# Design review: a minibinder against a flavodoxin-like protein

The target was a flavodoxin-like domain-containing protein from Thermococci.

Target sequence, possibly a single domain: MKVCIIYDSKHGTTEKVARAIKETIEKYANVDVVRVSEVKSLKACELVIIGTPIYYERPLKSVLEFLEKHSEELEKKKVAIFIVYFAIAFGSLVRWHIQNHYIKPLRERIHGEIVGTLVLRGGIGNIREGEIEKARRWAFRLLDF

Starting binder sequence: GNAAQIAAKRARIRELLRQMEAVKQRKARSYNDYKRRANEARARGASPAEIQRLENEFKASAHSIQLDFDKLVVQVMDLQDEIKALQQ

Co-folded model of the target and the binder:
Amino acid sequence: MKVCIIYDSKHGTTEKVARAIKETIEKYANVDVVRVSEVKSLKACELVIIGTPIYYERPLKSVLEFLEKHSEELEKKKVAIFIVYFAIAFGSLVRWHIQNHYIKPLRERIHGEIVGTLVLRGGIGNIREGEIEKARRWAFRLLDF
Amino acid sequence: GNAAQIAAKRARIRELLRQMEAVKQRKARSYNDYKRRANEARARGASPAEIQRLENEFKASAHSIQLDFDKLVVQVMDLQDEIKALQQ
């Protein structure tokens, strides 16, 4: 199986997650990690994993533009999404906020099958190892499909 | 030199982290205000529409505060990258 991890990252945290996912699953799949700006073709990709940080309450514009540009091709593929967010969170409103401000813009631009969605909490210039482990476990589960 | 530039950037980061803490407190106060007002309205038998209006006010306030917080986060991360470049 060919897995293409396609991401953008402003300060390296999302890139770290993308590389951890590759490291975890590359024993079982052929895995490329590529920035949105460097993607030449999706033709060989069977599973596409889209990664973005959340700044200013939205995914990176570069990732949204990539999804728009490649929407027809992505419709024919299995797509999974992960985000890294930094928001100050309180109470029961967190889930609604993540879905409606962070995930919805991505979901609206992906018209095919979304096989997984992962939400990770970032720190300032880092990400906790527990969040990285969440990403590794999630990545294993994606391969069973 | 590079040592003086790094020290200045680290001082700026410390100041930004203090400002980030102040913004966290603003959001906490906005949330506590919303929770208090919602609890009082429920005790009076307020309609679901009235409760929804209070929630929407909080969501708007929280969104605005979060944008301010994100500006500070980006500035800290930019400074961290600049320090790394000077240490190369």
């Amino acid at each position: 199986m060919k897995v293409c991890i396609i991401y953008d990252s402003k300060h390296g945290t999302t890139e770290k997650v993308a590389r951890a996912i590759k490291e975890t699953i590359e024993k079982y799949a052929n895995v490329d990690v590529v920035r949105v700006s460097e993607v030449k073709s999706l033709k060989a990709c069977e599973l596409v994993i889209i990664g973005t940080p959340i700044y200013y309450e939205r995914p990176l514009k570069s990732v949204l533009e990539f999804l728009e540009k490649h929407s027809e091709e992505l419709e024919k593929k299995k797509v999974a999404i992960f985000i890294v967010y930094f928001a100050i969170a309180f109470g029961s409103l967190v889930r609604w906020h993540i879905q409606n401000h962070y995930i919805k813009p991505l979901r609206e631009r992906i018209h095919g099958e979304i096989v997984g969605t992962l939400v990770l909490r970032g720190g300032i210039g880092n990400i906790r190892e527990g969040e990285i482990e969440k990403a590794r476990r999630w990545a294993f589960r994606l391969l069973d499909f | 030199g590079n040592a003086a530039q790094i020290a200045a950037k680290r001082a700026r980061i410390r100041e930004l982290l203090r400002q980030m803490e102040a913004v966290k407190q603003r959001k906490a106060r906005s949330y506590n205000d919303y929770k208090r007002r919602a609890n009082e309205a429920r005790a009076r038998g307020a309609s679901p529409a009235e409760i929804q209006r209070l929630e929407n006010e909080f969501k708007a306030s929280a969104h605005s505060i979060q944008l301010d917080f994100d500006k500070l986060v980006v500035q800290v991360m930019d400074l961290q990258d600049e320090i790394k470049a000077l240490q190369q």

All structures and effects on binding were computed, and none was tested experimentally.

## Y31R, D78N and D81Y

In the starting binder, the first baseline, Tyr31 on helix 1 lay against target Phe90. On helix 2, Asp78 hydrogen-bonded to target His11, which Asp81 only grazed. In the model, these mutations rendered the binder far less sticky toward the target. No reliable bound arrangement emerged, so contacts could not explain the decline. The baseline stayed.

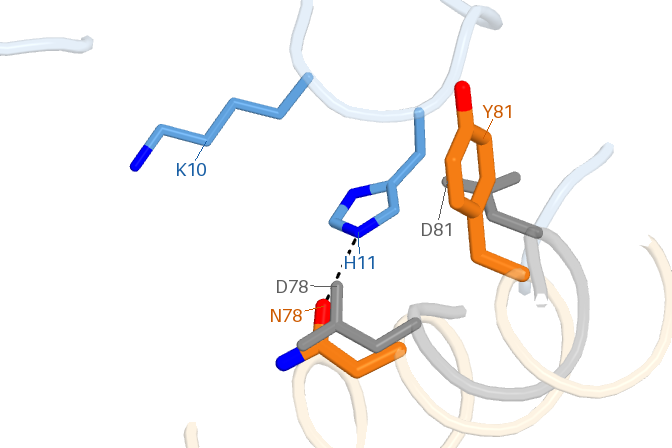
D78N and D81Y near target Lys10 and His11, with old side chains in gray, new ones in orange and target residues in blue. Only one of the repeated predictions is pictured each time, with dashes for its possible hydrogen bonds; some don't hold up in repeat predictions, and the text doesn't count them.

## K27R and E55D

Binder Lys27, on helix 1, touched target Ile88 and Phe90 and hydrogen-bonded to the Ile88 backbone, while Glu55, on helix 2, met target Leu93. The pair tended to worsen predicted binding and was dropped. Arg27 reached target Ile88 and Ala89, and the shorter Asp55 found no steady partner. Binder positions 27, 28 and 31 all lost Phe90, suggesting a cost to uncovering that hydrophobic ring.

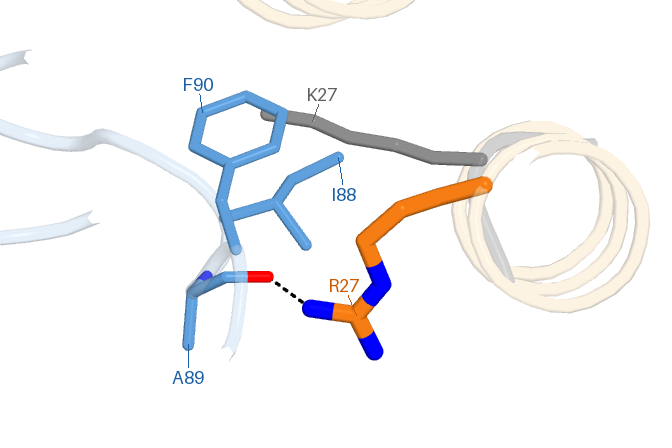
K27R beside target Ile88, Ala89 and Phe90.

## A28Q, L67A and V76L

Binder Ala28 rested on target Phe90, Leu67 on Tyr56 and Glu57, and Val76 on Ile124. The model reported impaired binding, and the baseline stood. Leu76 still met Ile124, but Gln28 only brushed Phe90 and Ala67 scarcely reached Glu57. Binder Asp70 also left Tyr56, shifting its hydrogen bond to the target's Glu57 backbone. Poorer coverage of the aromatic rings was a plausible cause.

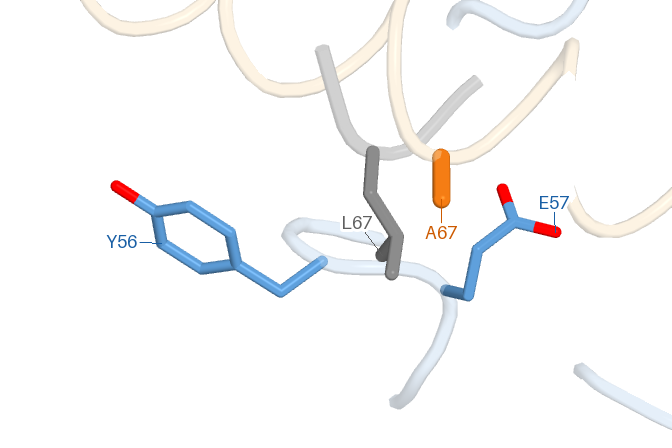
L67A beside target Tyr56 and Glu57.

## H63Y and D81L

On binder helix 2, His63 touched target Glu57, and Asp81 sat at the fringe of target His11. The prediction marked this mutant as probably a better binder, and it became the baseline. Tyr63 spanned target Glu57, His97 and His101, while Leu81 settled against His11. Binder Gln66 gained a hydrogen bond to the target's Phe86 backbone, although Lys27 lost its bond to Ile88. Broader packing may have helped, but neither mutation was tested alone.

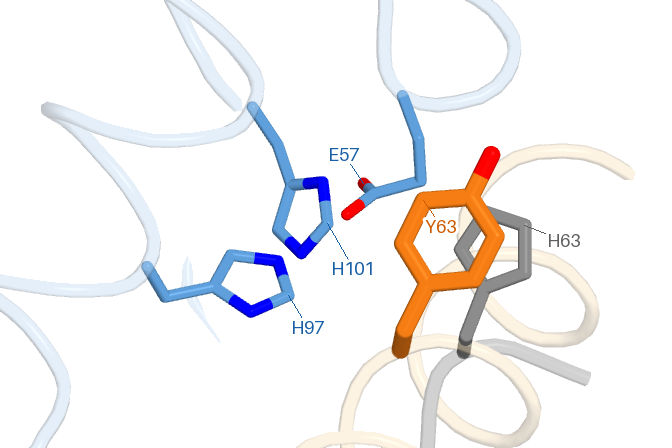
H63Y with target Glu57, His97 and His101.

## A28I, Y31W and L67I

Binder Ala28 now had no steady contact, Tyr31 touched target Phe90 and Gly91, and Leu67 touched target Tyr56 and Glu57. Put simply, the mutant was predicted to stick less tightly, and it was set aside. Ile28 reached Phe90, Trp31 met Phe90 and target Leu93, and Ile67 kept only Tyr56. Binder Tyr63 lost target His97 and His101, so the added bulk or altered branching may have shifted how the helices sat.

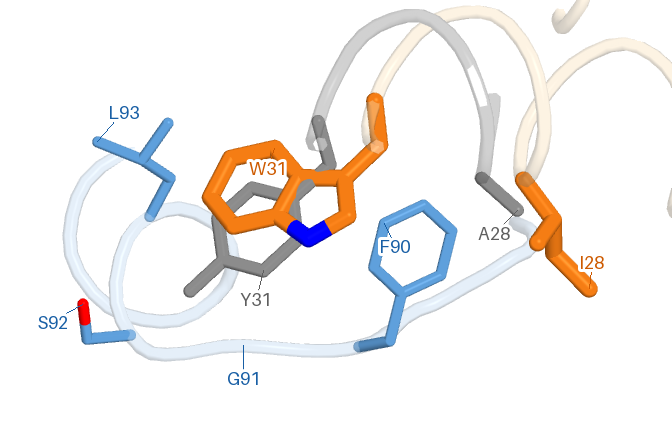
Y31W and A28I along target Phe90, Gly91, Ser92 and Leu93.

## Y31Q and Q80N

Binder Tyr31 lay over target Phe90 and Gly91, while Gln80, late in helix 2, skimmed target Ile124 and Gly125. The mutations left the modeled binder less sticky and were not kept. Gln31 retained only Phe90, Asn80 remained marginal, and binder Met77 lost Gly125. Removing the aromatic ring perhaps cost more than was gained from a new salt bridge between binder Asp78 and target Lys10.

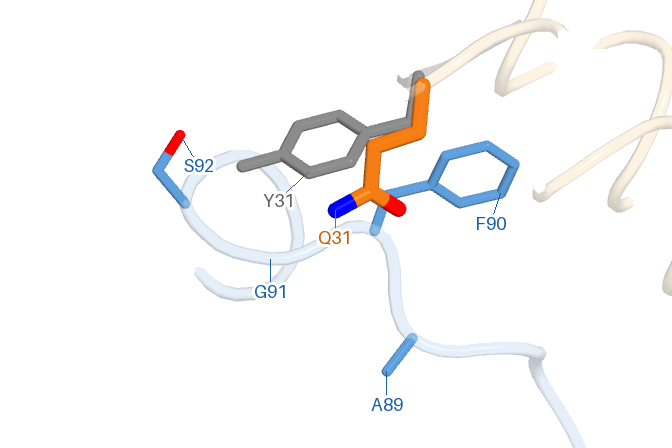
Y31Q near target Ala89, Phe90, Gly91 and Ser92.

## K27L and Q66N

Binder Lys27 leaned on target Ile88 and Phe90. Gln66, midway along helix 2, touched target Glu57, Ile88 and His97 and hydrogen-bonded to the Phe86 backbone. This combination tended to improve predicted binding and became the baseline.

Leu27 kept the lysine's partners, while Asn66 met target Ala87 and bonded to the Ile88 backbone. Binder Asp70 also gained contact with target Tyr56. An uncharged leucine plausibly suited its hydrophobic neighbors better than lysine had, though its share could not be separated from that of Asn66.

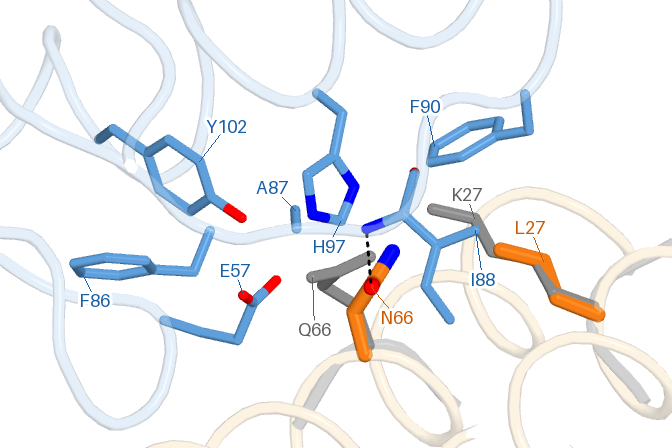
Q66N and K27L around target Glu57, Phe86, Ala87, Ile88 and Phe90.

## Y63H and V73L

Binder Tyr63 contacted target Glu57, His97 and His101, and Val73 contacted target Phe86 and Ile124. The model returned essentially unaltered binding, so the baseline was retained. His63 hydrogen-bonded to Glu57 and still touched His101. Leu73 kept the valine's partners, while binder Met20 lost target Ile124 and Met77 lost Gly125. Both replacements seemed similar enough to do the old residues' jobs.

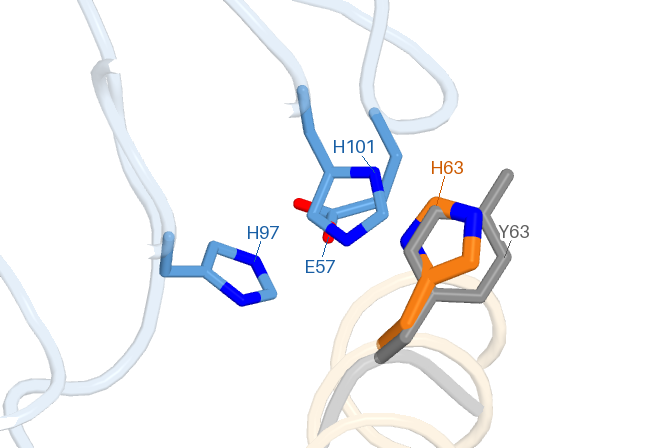
Y63H beside target Glu57, His97 and His101.

## D70S, M77F and L81D

Binder Asp70 touched target Tyr56 and Glu57 and bonded to the Glu57 backbone, bringing like charges close together. Met77 lay among target His11, Tyr55, Phe86 and Gly125, and Leu81 rested on His11. By prediction this was probably a better binder, and all three mutations were carried forward.

Ser70 hydrogen-bonded to the Tyr56 backbone, and Phe77 nestled among target His11, Tyr55, Phe86 and Ile124. The restored Asp81 took over the His11 hydrogen bond from binder Asp78. Binder Leu17 also reached Ile124, and Phe69 reached target Ala87. Relief of charge repulsion and a ring in an aromatic pocket were both reasonable explanations, but neither was isolated.

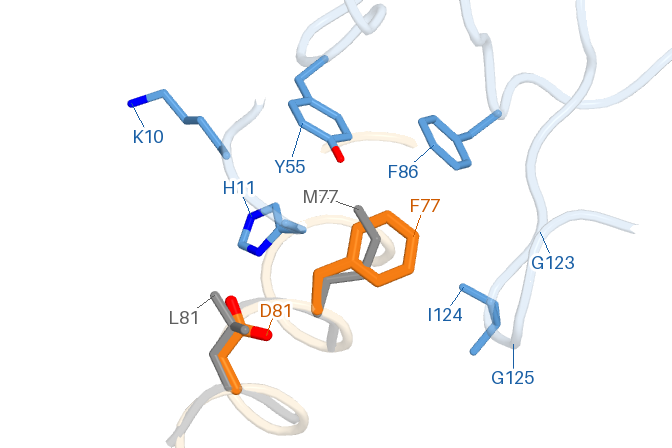
M77F and L81D among target His11, Tyr55, Phe86 and Ile124.

## Y34S and Y63T

Binder Tyr34, on helix 1, just reached target Leu93, while Tyr63 covered target Glu57, His97 and His101. In short, the mutant was expected to stick far less tightly, and it was discarded. Ser34 made no steady contact. Thr63 touched His97 and hydrogen-bonded to His101 but lost Glu57, and binder Asn66 lost target Ala87. A small, branched side chain probably could not replace the broad ring at 63, though Y34S may have contributed.

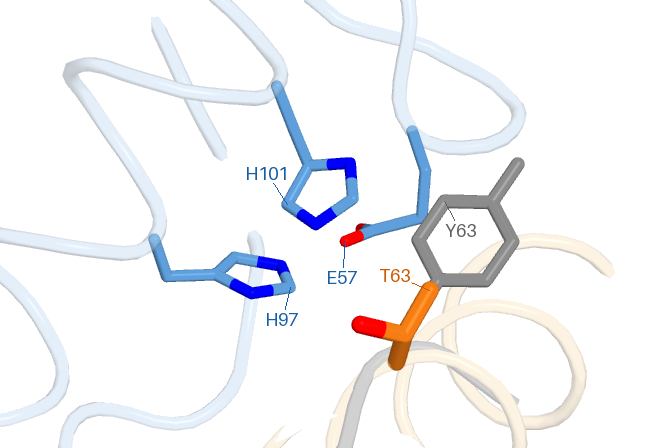
Y63T with target Glu57, His97 and His101.

## K59E and Y63Q

Binder Lys59, on helix 2, lay against target Trp96, and Tyr63 against target Glu57, His97 and His101. As modeled, the mutations made the binder far less sticky, and the baseline stayed. Both new residues kept those partners, with Glu59 adding a hydrogen bond to His97 and Gln63 to His101. The contacts therefore did not explain the result. Losing the ring or reversing the charge might have mattered.

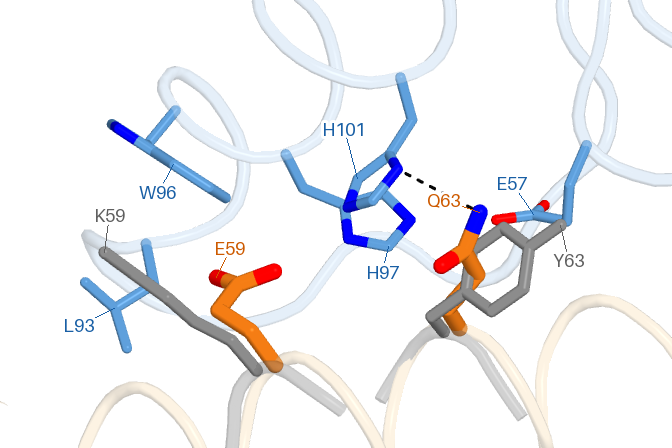
Y63Q and K59E near target Glu57, Trp96, His97 and His101.

## Y63Q, L67Y and V74F

Binder Tyr63 met target Glu57, His97 and His101; Leu67 met Tyr56 and Glu57; and Val74 met Tyr55 and Tyr56. Together the mutations greatly worsened predicted binding and were dropped. Gln63 bonded to His101 but lost Glu57, Tyr67 kept the leucine's partners, and Phe74 extended to target Lys10 and His11. Binder Val76 lost target Ile124, and the His11 hydrogen bond moved from binder Asp81 to Asp78. Crowding was possible, but the missing ring at 63 was the recurring suspect.

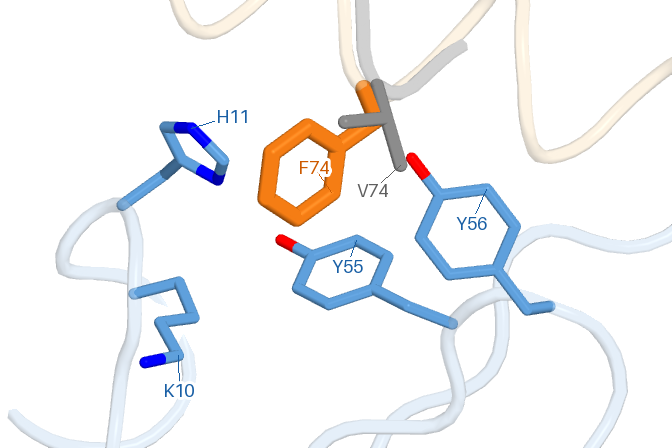
V74F among target Lys10, His11, Tyr55 and Tyr56.

## N66Y and D81W

Binder Asn66 touched target Glu57 and Ala87 and bonded to the Ile88 backbone, while Asp81 bonded to target His11. The model indicated severely impaired binding, and neither mutation was kept. Tyr66 preserved the backbone bond and added packing against target Ile88 and His97. Trp81 lay against target Lys10 and His11, bonding to the Lys10 backbone instead of His11. These contacts offered no clear explanation, although such large rings may have been hard to accommodate.

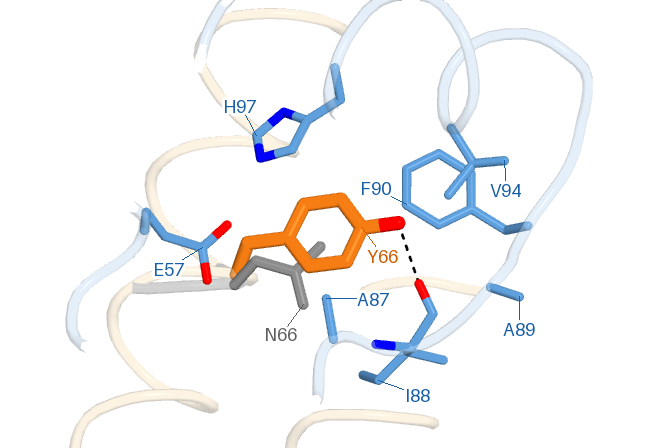
N66Y beside target Glu57, Ala87, Ile88 and His97.

## Y31K, Y34R and N66S

Binder Tyr31 touched target Gly91, Tyr34 grazed target Leu93, and Asn66 held the target's Ile88 backbone alongside Glu57 and Ala87. The computed verdict was probably a much worse binder, so the baseline stood. The mutant could not be placed on the target with confidence, leaving the cause unresolved. Like the earlier Y31R mutant, it had put a positive charge in place of Tyr31, a suggestive parallel only.

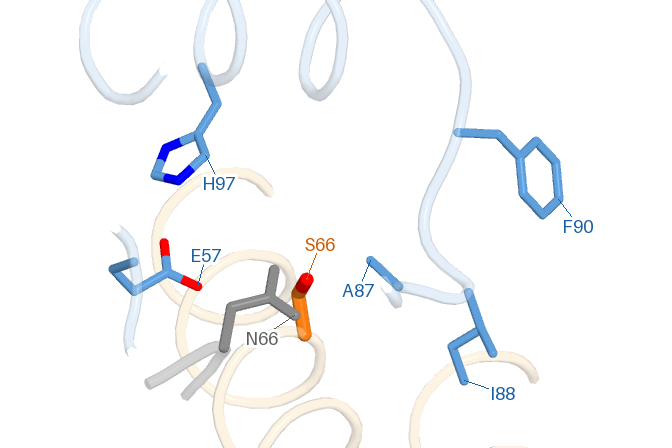
N66S near target Glu57, Ala87 and Ile88.

## Y63H, N66Q and K71R

Binder Tyr63 lay across target Glu57, His97 and His101, Asn66 engaged target Glu57, Ala87 and the Ile88 backbone, and Lys71 touched target Tyr56. Simply put, the mutant was predicted to stick about as before, and it was not adopted. His63 and Arg71 kept the same partners, while Gln66 preserved the backbone bond and added packing with Ile88 and His97. Conserving a ring, an amide and a positive charge apparently sufficed.

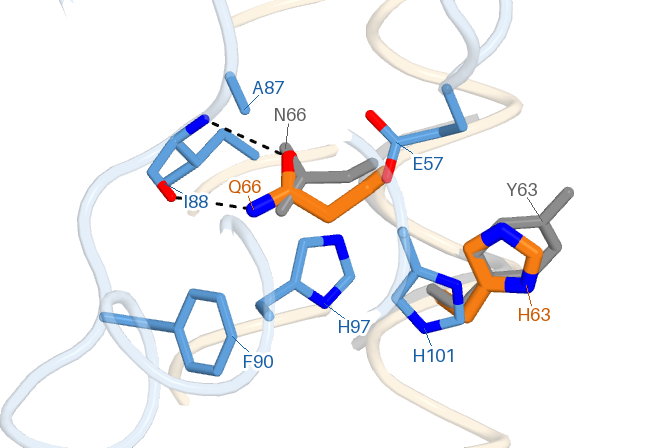
N66Q and Y63H with target Glu57, Ala87, Ile88, His97 and His101.

## E55Q and Y63H

Binder Glu55 rested against target Leu93, and Tyr63 against target Glu57, His97 and His101. The mutations left the modeled binder no more or less sticky, and the baseline was unchanged. Gln55 and His63 reproduced those contacts. This suggested that position 55 did not need its charge, and that histidine could stand in for tyrosine at 63.

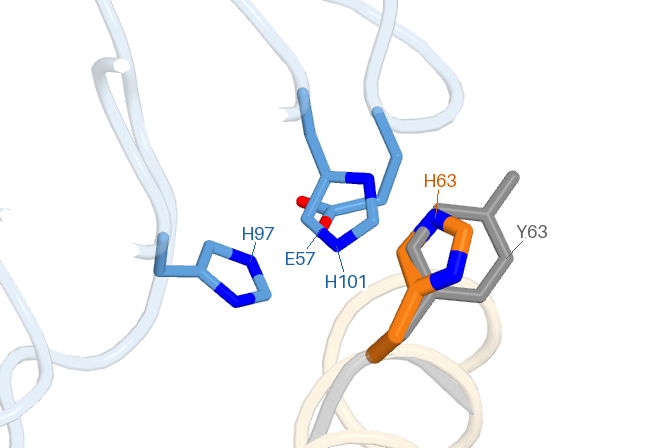
Y63H facing target Glu57, His97 and His101.

## F58L and F69Y

On helix 2, binder Phe58 covered target Phe90 and Leu93, and Phe69 covered target Ala87 and Ile88. The pair tended to leave predicted binding alone and was not carried forward. Leu58 kept only Leu93, Tyr69 kept only Ile88, and binder Val76 lost target Ile124. The remaining hydrophobic contact seemed to be enough.

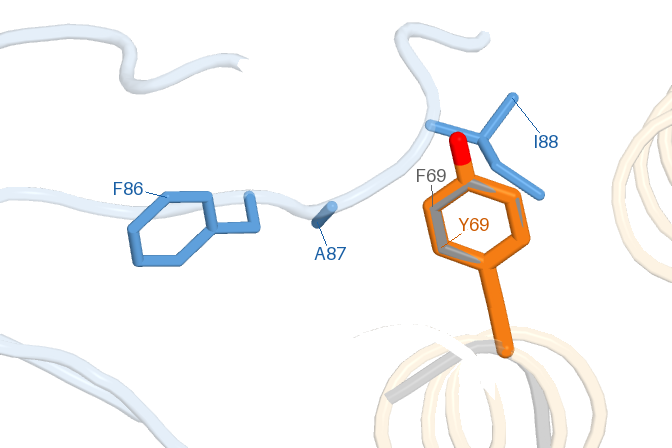
F69Y beside target Phe86, Ala87 and Ile88.

## K59I and L67Q

Binder Lys59 touched target Trp96, while Leu67 touched target Tyr56 and Glu57. The model gave greatly impaired binding, and the mutant was rejected. Ile59 still met Trp96. Gln67 kept Glu57 but traded packing against Tyr56 for a hydrogen bond to its backbone. Lost hydrophobic cover on Tyr56 was one likely cause; removing a lysine, whose long chain and positive charge can suit a tryptophan ring, was another.

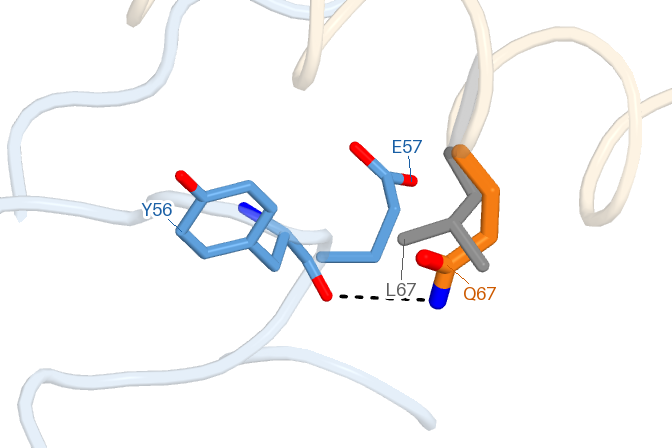
L67Q beside target Tyr56 and Glu57.

## The final design: K27L, H63Y, Q66N, D70S and M77F

The best design overall was the baseline established by D70S, M77F and L81D. It was predicted to bind far better than the start, with a confidently modeled interface. Five mutations remained, since position 81 had returned to aspartate.

Final sequence: GNAAQIAAKRARIRELLRQMEAVKQRLARSYNDYKRRANEARARGASPAEIQRLENEFKASAYSINLDFSKLVVQVFDLQDEIKALQQ

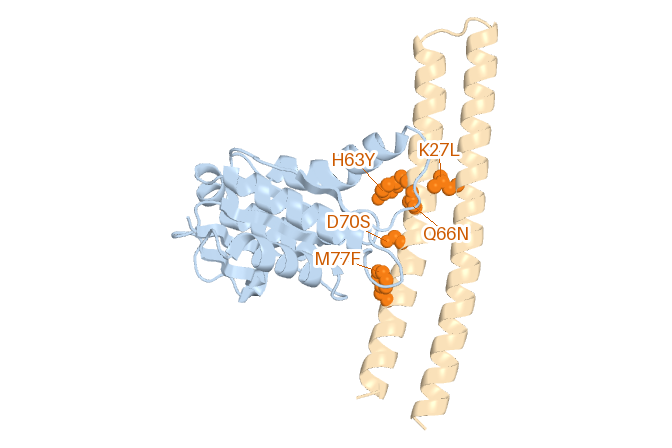
The final complex, with the target in pale blue, the binder in pale orange and side chains that differ from the start as orange spheres.

## What the predictions favored

Binder helix 2 carried most of the interface. The predictions favored hydrophobic side chains against the target's Tyr55, Tyr56, Phe86 and Ile124, supplied by binder Leu67, Val73, Val74, Val76 and Phe77. Short polar residues provided hydrogen bonds: Asn66 to the target's Ile88 backbone, neutral Ser70 to its Tyr56 backbone, and Asp81 to its His11. Glutamine was also tolerated at 66, and position 63 did best with a ring, either tyrosine or histidine.

Around target Ala87 to Leu93, the favored binder surface was largely nonpolar, with Leu27, Tyr31, Phe58 and Phe69. Leucine at 58, tyrosine at 69 and glutamine at 55 were acceptable alternatives.

The predictions disfavored mutants that removed the ring at binder position 63, replaced Tyr31, Lys59 or Leu67, or put large aromatics at 66, 74 or 81. Because mutations always came in groups, these position-level lessons remained inferences. Added hydrogen bonds often failed to rescue a mutant, and the favored course was to keep the target's hydrophobic loop residues covered while avoiding a negative charge beside its Glu57.